Q: The target is a STAS domain-containing protein from Solirubrobacterales, or possibly one domain of it, with this sequence: MKQPPAVTILTGELDLHASRTLGQRLSEEVGAGVTASDVILDLSAVSFIDSSALGVIVQADQRLGRQGRGLALVAPEGTAAADLVKITHVDRSLRVAATREEAQARLAETTTATATAATATAAANGDTAAPPPTPS

The starting minibinder is: SPERRRARRVVREVRRGIRREPLSPEKRRAALELLDEIAREAPAELIIRLGPRLVGLIIAVVDAQLN

Folding the sequences together gives this model.
């Protein structure tokens, strides 16, 4: 079975200062390399995300993606994070789920499809080979 | 309503802020389109609370979408 995602719980306002700390933590996670797990950022206790924090998260998602690792955000309904995702449509660019369980399932779908289709028949698209992340 | 009026003023200020940013025509168009979506869909209270911070937020989202 796939290694469970590493969960990082974030709280409060993700302002410029918090963005620097988050950036350092995510750089360490990228540095763990291609054998390390996927990443979940739990935003359930976050009250605001500024542009600096969003930029850090997007960069981490891209860097992890180059290693074959995924990033998912947890933004439960009724939270400030979910409201921000909804109005800005950030879920068109990033994997956003309402629960950790959903985030884990969506990350596992990506890995399972890749592993199944890796070699001789890889020309045929698996589910994860074609679809980009979509808002929802 | 007074809140909706304040939110419209914030949207005008944010639009002006986006137009002042050194953006490509494609990014500027996408940012202004996203602002229009926010203006239609978001609660007035949220627009007022975010205020000028919407400029940077919108640009960051557009950068993520176009890259």
């Amino acid at each position: 079975m796939k290694q469970p995602p590493a969960v990082t719980i974030l709280t409060g306002e993700l302002d410029l200062h918090a963005s620097r700390t988050l950036g350092q933590r995510l750089s360490e996670e990228v540095g763990a390399g291609v054998t390390a797990s996927d990443v979940i950022l739990d935003l359930s206790a976050v009250s605001f995300i500024d542009s600096s924090a969003l930029g850090v998260i997007v960069q981490a998602d891209q860097r992890l993606g180059r290693q074959g690792r995924g990033l998912a955000l947890v933004a439960p309904e009724g939270t400030a994070a979910a409201d921000l995702v909804k109005i800005t449509h950030v879920d068109r660019s990033l994997r956003v789920a309402a629960t950790r369980e959903e985030a884990q399932a969506r990350l596992a779908e990506t890995t399972t499809a890749t592993a199944t289709a890796a070699t001789a028949t890889a020309a045929a698209n698996g589910d994860t080979a074609a679809p980009p992340p979509t808002p929802s | 309503s007074p809140e909706r009026r304040r939110a419209r003023r914030v949207v005008r200020e944010v639009r002006r802020g986006i137009r002042r940013e050194p953006l490509s025509p494609e990014k500027r168009r996408a940012a202004l389109e996203l602002l229009d979506e926010i203006a239609r869909e978001a609660p007035a209270e949220l627009i007022i609370r975010l205020g000028p911070r919407l400029v940077g937020l919108i640009i960051a989202v557009v950068d993520a979408q176009l890259n």

A: All structures and outcomes here are a model's predictions, not measurements, and real binding may differ.

Q: What happens with leucine in place of the binder's Gln65?

A: Predicted affinity is lower. Gln65, on the binder's fourth helix, grazes the target's Thr88, His89, Arg92 and Ser93. With leucine, the model cannot place the binder reliably. A greasy side chain may be a poor match for that polar rim.

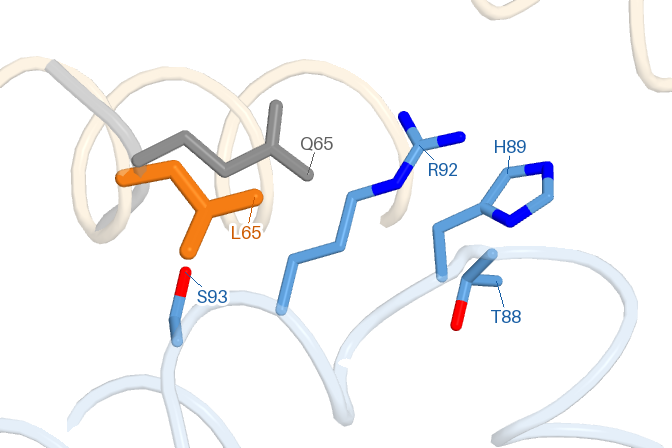
Leucine (orange) in place of Gln65 (gray), overlaid on the earlier pose, with the target's Thr88, His89, Arg92 and Ser93 in blue. Dashes in these pictures mark polar contacts in a single prediction; some don't hold up in repeat predictions, and the text doesn't count them.

Q: And valine in place of the binder's Leu46?

A: The swap is predicted to be harmless, and the incumbent, the best design so far, stays. Leu46, on the third helix, rests against the target's Ile87, which the shorter valine only brushes. The binder's Leu34 picks up the target's His89, possibly offsetting the loss.

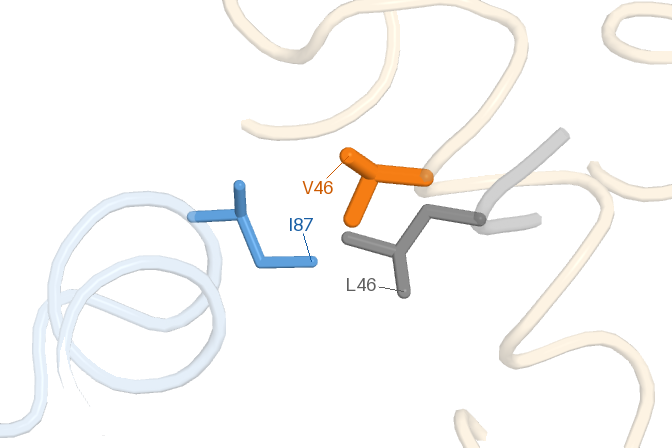
Valine in place of Leu46, beside the target's Ile87.

Q: How does asparagine in place of the binder's Gln65 fare?

A: It underperforms in silico. The light touch on the target's polar rim gives way to an uncertain binding position. Asparagine keeps the amide on a shorter stalk, so polarity alone seems insufficient, and glutamine's reach may matter.

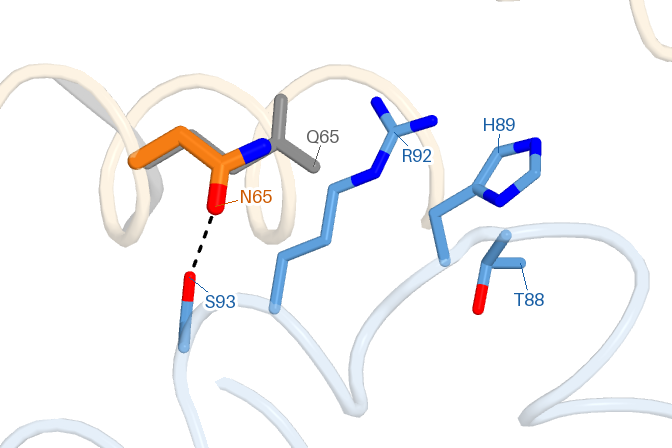
Asparagine in place of Gln65, near the target's Thr88, His89, Arg92 and Ser93.

Q: What about proline in place of the binder's Arg49?

A: Predicted affinity is about the same, and the swap is not kept. Neither residue holds a lasting target contact from this spot on the third helix, but the binder shifts. Its Leu50 and Arg53 leave the target's Phe48, and its Ala64 leaves Val58. In exchange, its Leu34, Ile38 and Arg53 meet the target's His89, Thr88 and Asp50, respectively. The trade appears to even out.

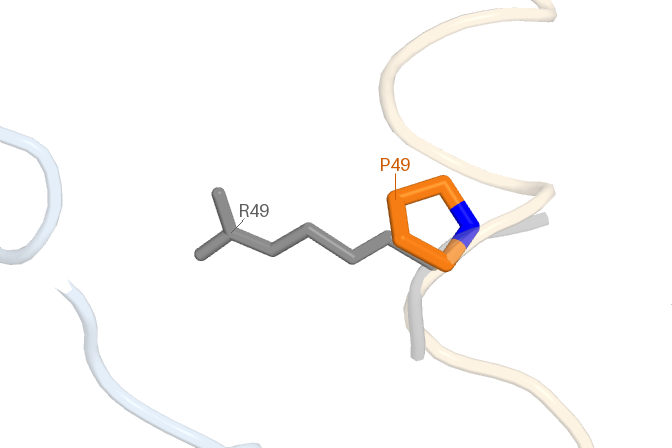
Proline in place of Arg49, with the old binder overlaid on the new pose and no target residue near enough to show.

Q: What does lysine in place of the binder's Leu57 do?

A: The mutant underperforms badly in silico. Leu57, on the fourth helix, lies against the target's Phe48, and with lysine no dependable pose emerges. Burying a charge on a hydrophobic surface means stripping away its water, a likely source of the penalty.

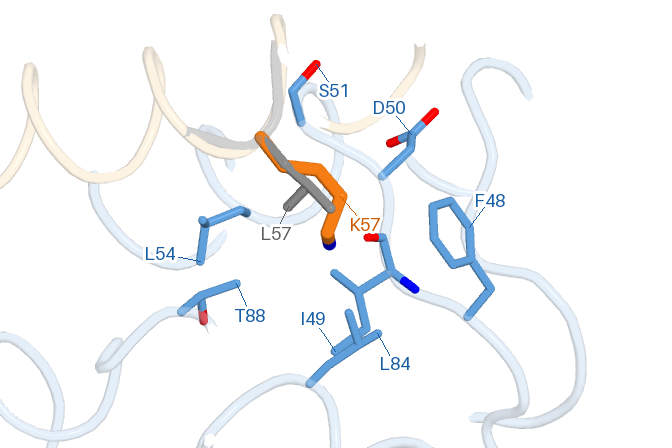
Lysine in place of Leu57, overlaid on the earlier pose, near the target's Phe48, Ser51, Leu54 and Leu84.

Q: And valine in place of the binder's Glu41?

A: That is predicted to be harmful. Glu41, on the second helix, hydrogen-bonds to the target's His89. Valine's side chain cannot form such a bond, which may be why the model becomes unsure where the binder sits.

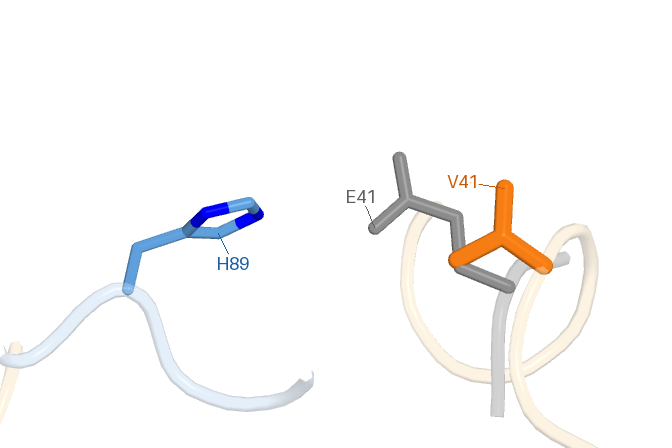
Valine in place of Glu41, near the target's His89.

Q: How about arginine in place of the binder's Leu57?

A: Predicted affinity is much lower. Where leucine meets the target's Phe48, arginine leaves the complex poorly defined. Although arginine can stack on aromatic rings, its charge and length seem as unwelcome here as lysine's.

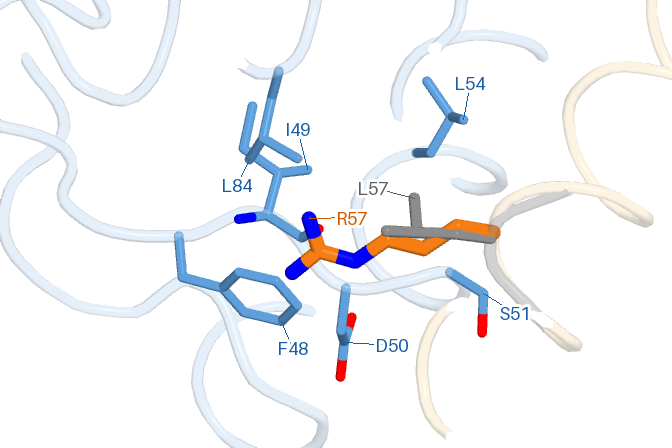
Arginine in place of Leu57, overlaid on the earlier pose, near the target's Phe48, Ser51, Leu54 and Leu84.

Q: What comes of arginine in place of the binder's Leu50?

A: It underperforms the incumbent in silico. Leu50, on the third helix, nestles against the target's Phe48 and Leu84, whereas the mutant finds no settled position. That oily patch probably needs a nonpolar partner.

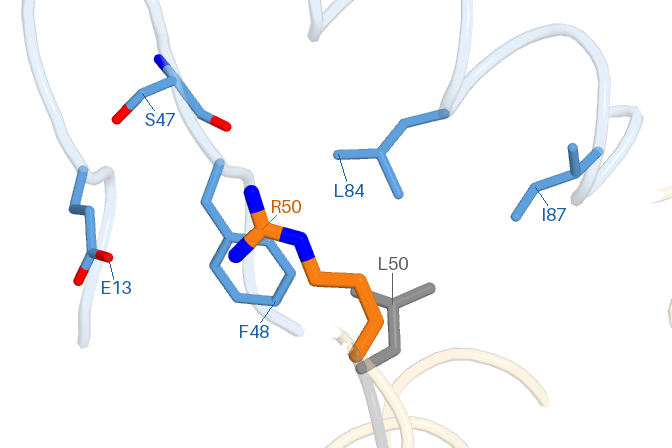
Arginine in place of Leu50, overlaid on the earlier pose, near the target's Phe48, Leu84 and Ile87.

Q: And valine in place of the binder's Ala60?

A: Predicted affinity is much higher, and this mutant becomes the incumbent. Ala60, on the fourth helix, touches Ser51 and Leu54 on a target helix. Valine keeps those contacts and reaches the target's Gly55 too. Glycine has no side chain, so it plausibly leaves a hollow that valine's methyl groups fill.

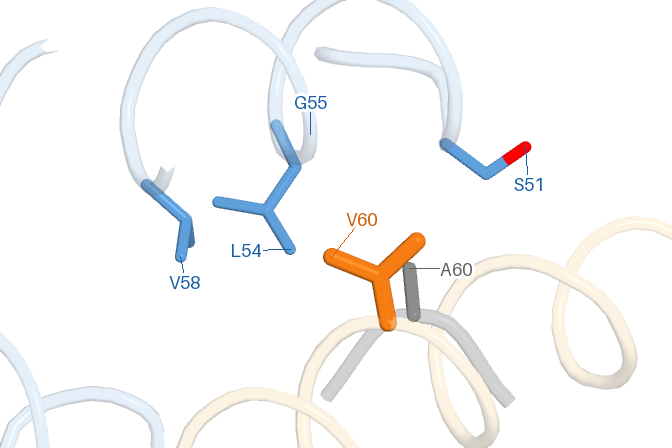
Valine in place of Ala60, by the target's Ser51, Leu54, Gly55 and Val58.

Q: What happens with asparagine in place of the binder's Val60?

A: The swap is predicted to be very harmful. Valine's fit against the target's Ser51, Leu54 and Gly55 is replaced by a pose the model cannot pin down. Asparagine is similar in size but polar, which suggests that the hollow rewards nonpolar bulk in particular.

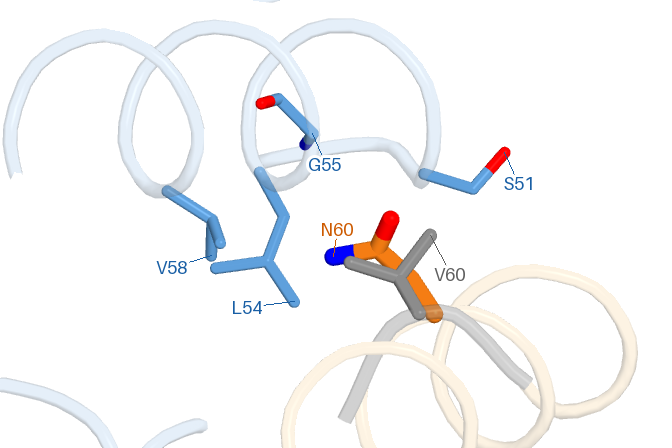
Asparagine in place of Val60, by the target's Ser51, Leu54, Gly55 and Val58.

Q: How does aspartate in place of the binder's Leu57 do?

A: It underperforms by a wide margin in silico. In the incumbent, Leu57 sits against the target's Asp50, Ser51 and Leu84. Aspartate still meets Leu84 and hydrogen-bonds to the Ser51 backbone, but the binder's Glu37 loses its bond to the target's His89, and its Leu50 parts from Phe48. Taken with lysine and arginine, this suggests the site resists charge of either sign.

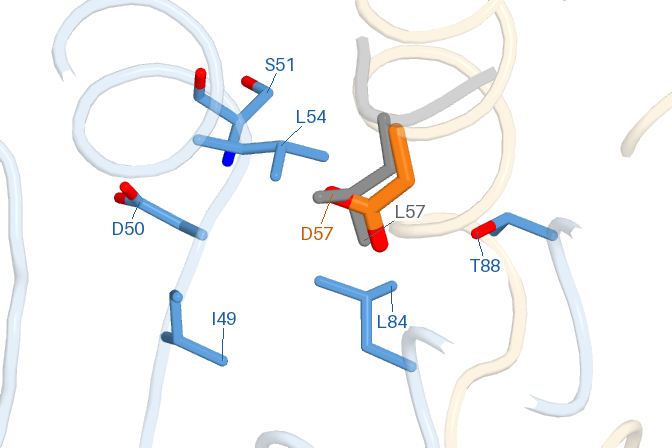
Aspartate in place of Leu57, near the target's Asp50, Ser51 and Leu84.

Q: What about tyrosine in place of the binder's Gln65?

A: Predicted affinity falls steeply. Glutamine now skims the target's His89, Arg92 and Ser93, while tyrosine skims only Ser93, and the binder's Leu34 gains His89. The ring may suit the rim poorly, but such faint contacts do not explain so large a drop.

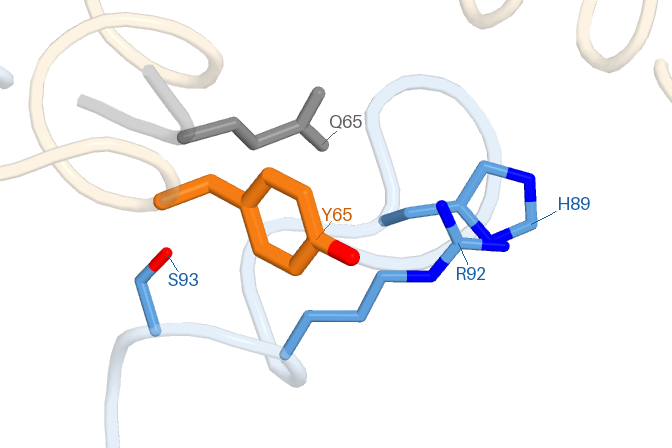
Tyrosine in place of Gln65, near the target's His89, Arg92 and Ser93.

Q: And proline in place of the binder's Leu54?

A: This mutant strongly underperforms in silico. Leu54, on the fourth helix, lightly touches the target's Ile87, while proline grazes Ser51 in a shifted pose. The binder's Leu50 and Arg53 come off the target's Phe48, and its Leu57 comes off Leu84. New contacts with the target's His89, Thr88 and Ser51 do not appear to compensate. Proline may distort the helix as well as removing leucine's bulk.

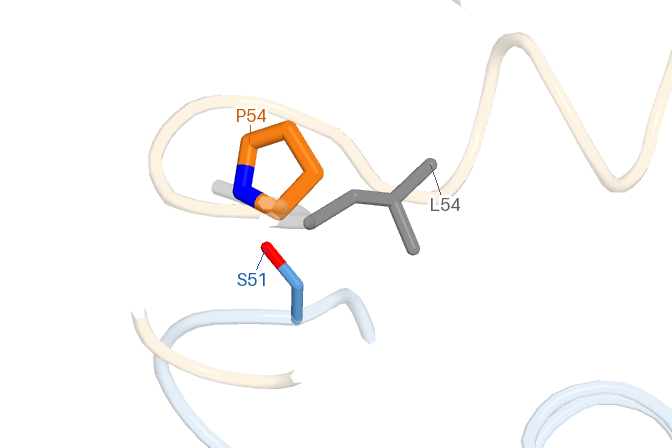
Proline in place of Leu54, with the old binder overlaid on the new pose, near the target's Ser51.

Q: What does valine in place of the binder's Leu54 do?

A: It is predicted to be very harmful. The slight contact with the target's Ile87 fades, and the binder's Val61 loses the target's Val90, although its Leu34, Leu50 and Leu57 gain the target's His89, Leu84 and Leu54. These changes hardly account for the outcome. Valine and proline are both smaller than leucine and less suited to helices, so leucine may support the binder's own shape.

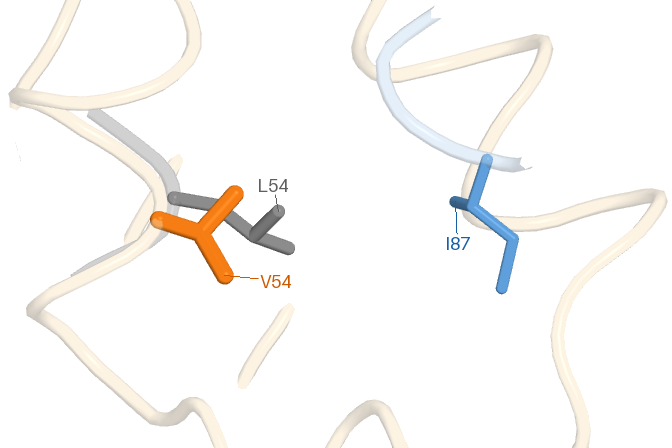
Valine in place of Leu54, near the target's Ile87.

Q: How does phenylalanine in place of the binder's Leu50 fare?

A: It far outperforms the incumbent in silico and takes over. Leucine at this stage touches the target's Phe48 and Ile87, whereas the ring lies across Asp83, Leu84 and Ile87. The binder's Pro43 and Leu46 also reach the target's Lys86, and its Arg53 hydrogen-bonds to the backbone of the target's Ile49. A broad, uncharged ring probably covers this largely hydrophobic patch better and helps seat its neighbors.

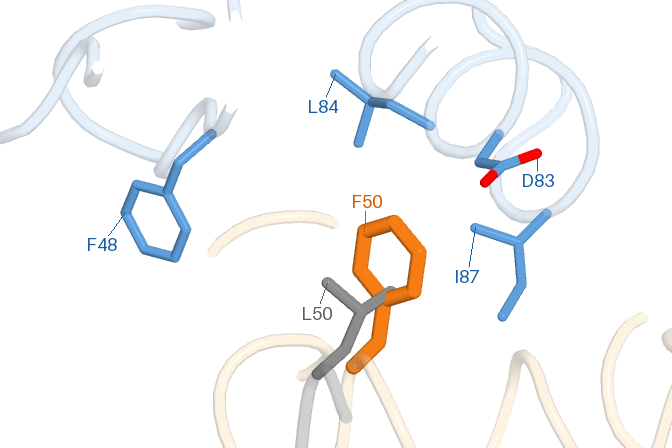
Phenylalanine in place of Leu50, by the target's Phe48, Asp83, Leu84 and Ile87.

Q: And serine in place of the binder's Ile38?

A: Predicted affinity is essentially unchanged, so the incumbent remains. Ile38, on the second helix, leans on the target's Ile87. Serine keeps that contact and hydrogen-bonds to the same residue's backbone, while the binder's Ala42 and Pro43 lose the target's Ile87 and Lys86. The new bond may balance the lost packing.

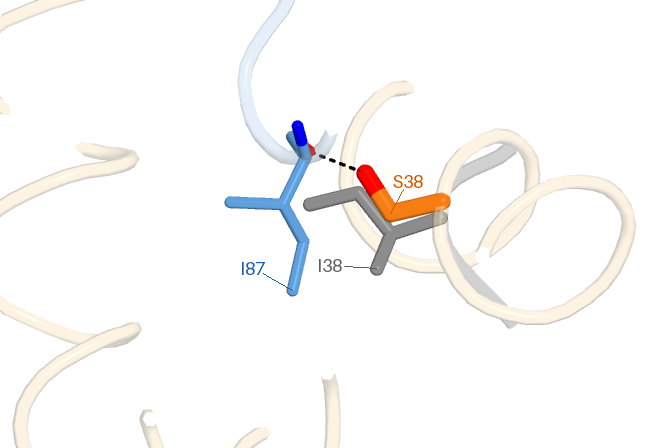
Serine in place of Ile38, beside the target's Ile87.

Q: What about tryptophan in place of the binder's Ile47?

A: Predicted affinity is lower. From the third helix, Ile47 only brushes the target's Ile87, and tryptophan presses on it more fully. The binder's Leu34 and Leu57 gain the target's His89 and Asp50, but its Pro43 loses Lys86, its Val60 loses Gly55, and its Arg53 loses the bond to Ile49. The large ring may nudge the binder out of a better fit.

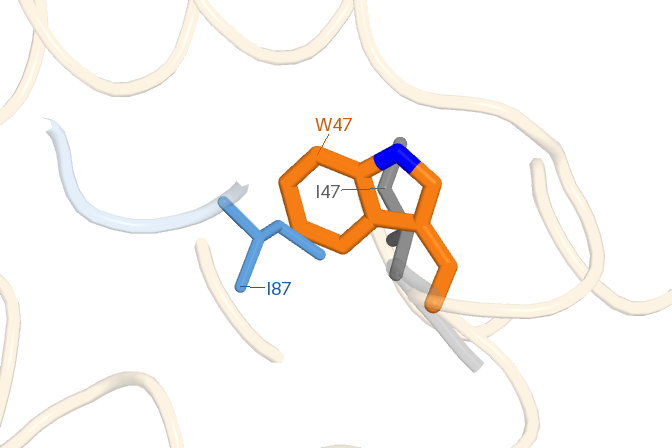
Tryptophan in place of Ile47, beside the target's Ile87.

Q: And serine in place of the binder's Gly56?

A: The swap is predicted to be neutral and is not carried forward. Gly56, on the fourth helix, just reaches the target's Ser51, and serine hydrogen-bonds to it. Meanwhile the binder's Leu57 and Val60 slip off the target's Leu54 and Gly55, perhaps cancelling the gain.

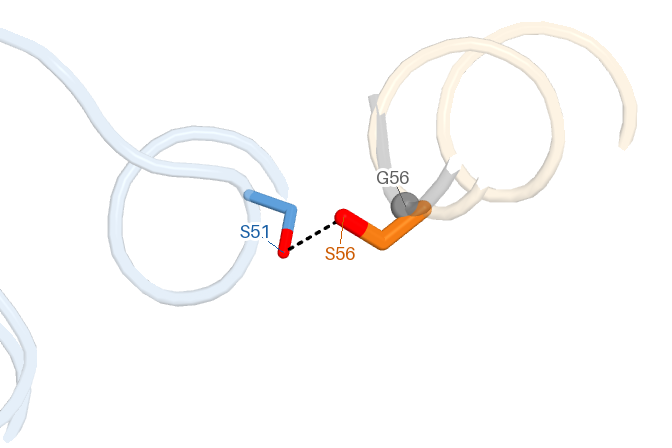
Serine in place of Gly56, beside the target's Ser51.

Q: Which design comes out best?

A: The one with valine in place of Ala60 and phenylalanine in place of Leu50. It has a confidently modelled interface and far higher predicted affinity than the start. Its sequence is: SPERRRARRVVREVRRGIRREPLSPEKRRAALELLDEIAREAPAELIIRFGPRLVGLIIVVVDAQLN

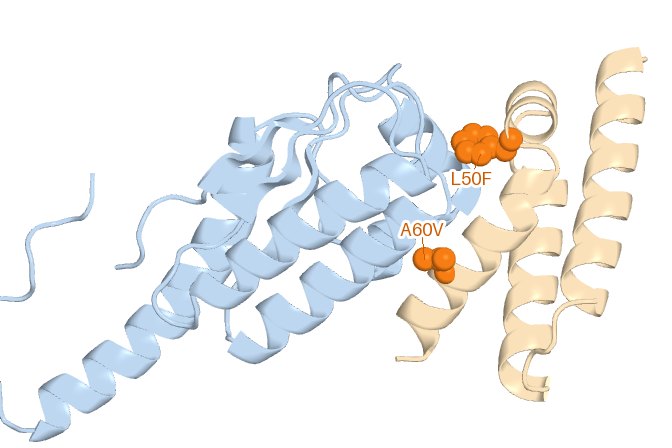
The final complex, with the target pale blue, the binder pale orange, and the changed side chains, Phe50 and Val60, as orange spheres.

Q: What does this target want from a binder?

A: The predictions favor a hydrophobic center. The binder's Phe50 supplies an aromatic ring over the target's Leu84 and Ile87, its Leu57 a nonpolar chain against Ser51, Leu54 and Leu84, and its Val60 compact bulk by Gly55. The binder's Val61 and Ala64 extend this face to the target's Thr88, Val90 and Val58.

Polar partners line the edge. The binder's Glu37 pairs with the target's His89 and Arg92, its Arg49 forms a salt bridge with Asp83, and its Arg53 bonds to the Ile49 backbone. The predictions also favor keeping the binder's Glu41, Leu54 and Gln65, while its positions 38, 46, 49 and 56 each tolerate the swap tried.

They disfavor charge at binder position 57, arginine at 50, asparagine at 60, tryptophan at 47, and proline or valine at 54. An added hydrogen bond brings no predicted gain in these mutants when packing is lost elsewhere.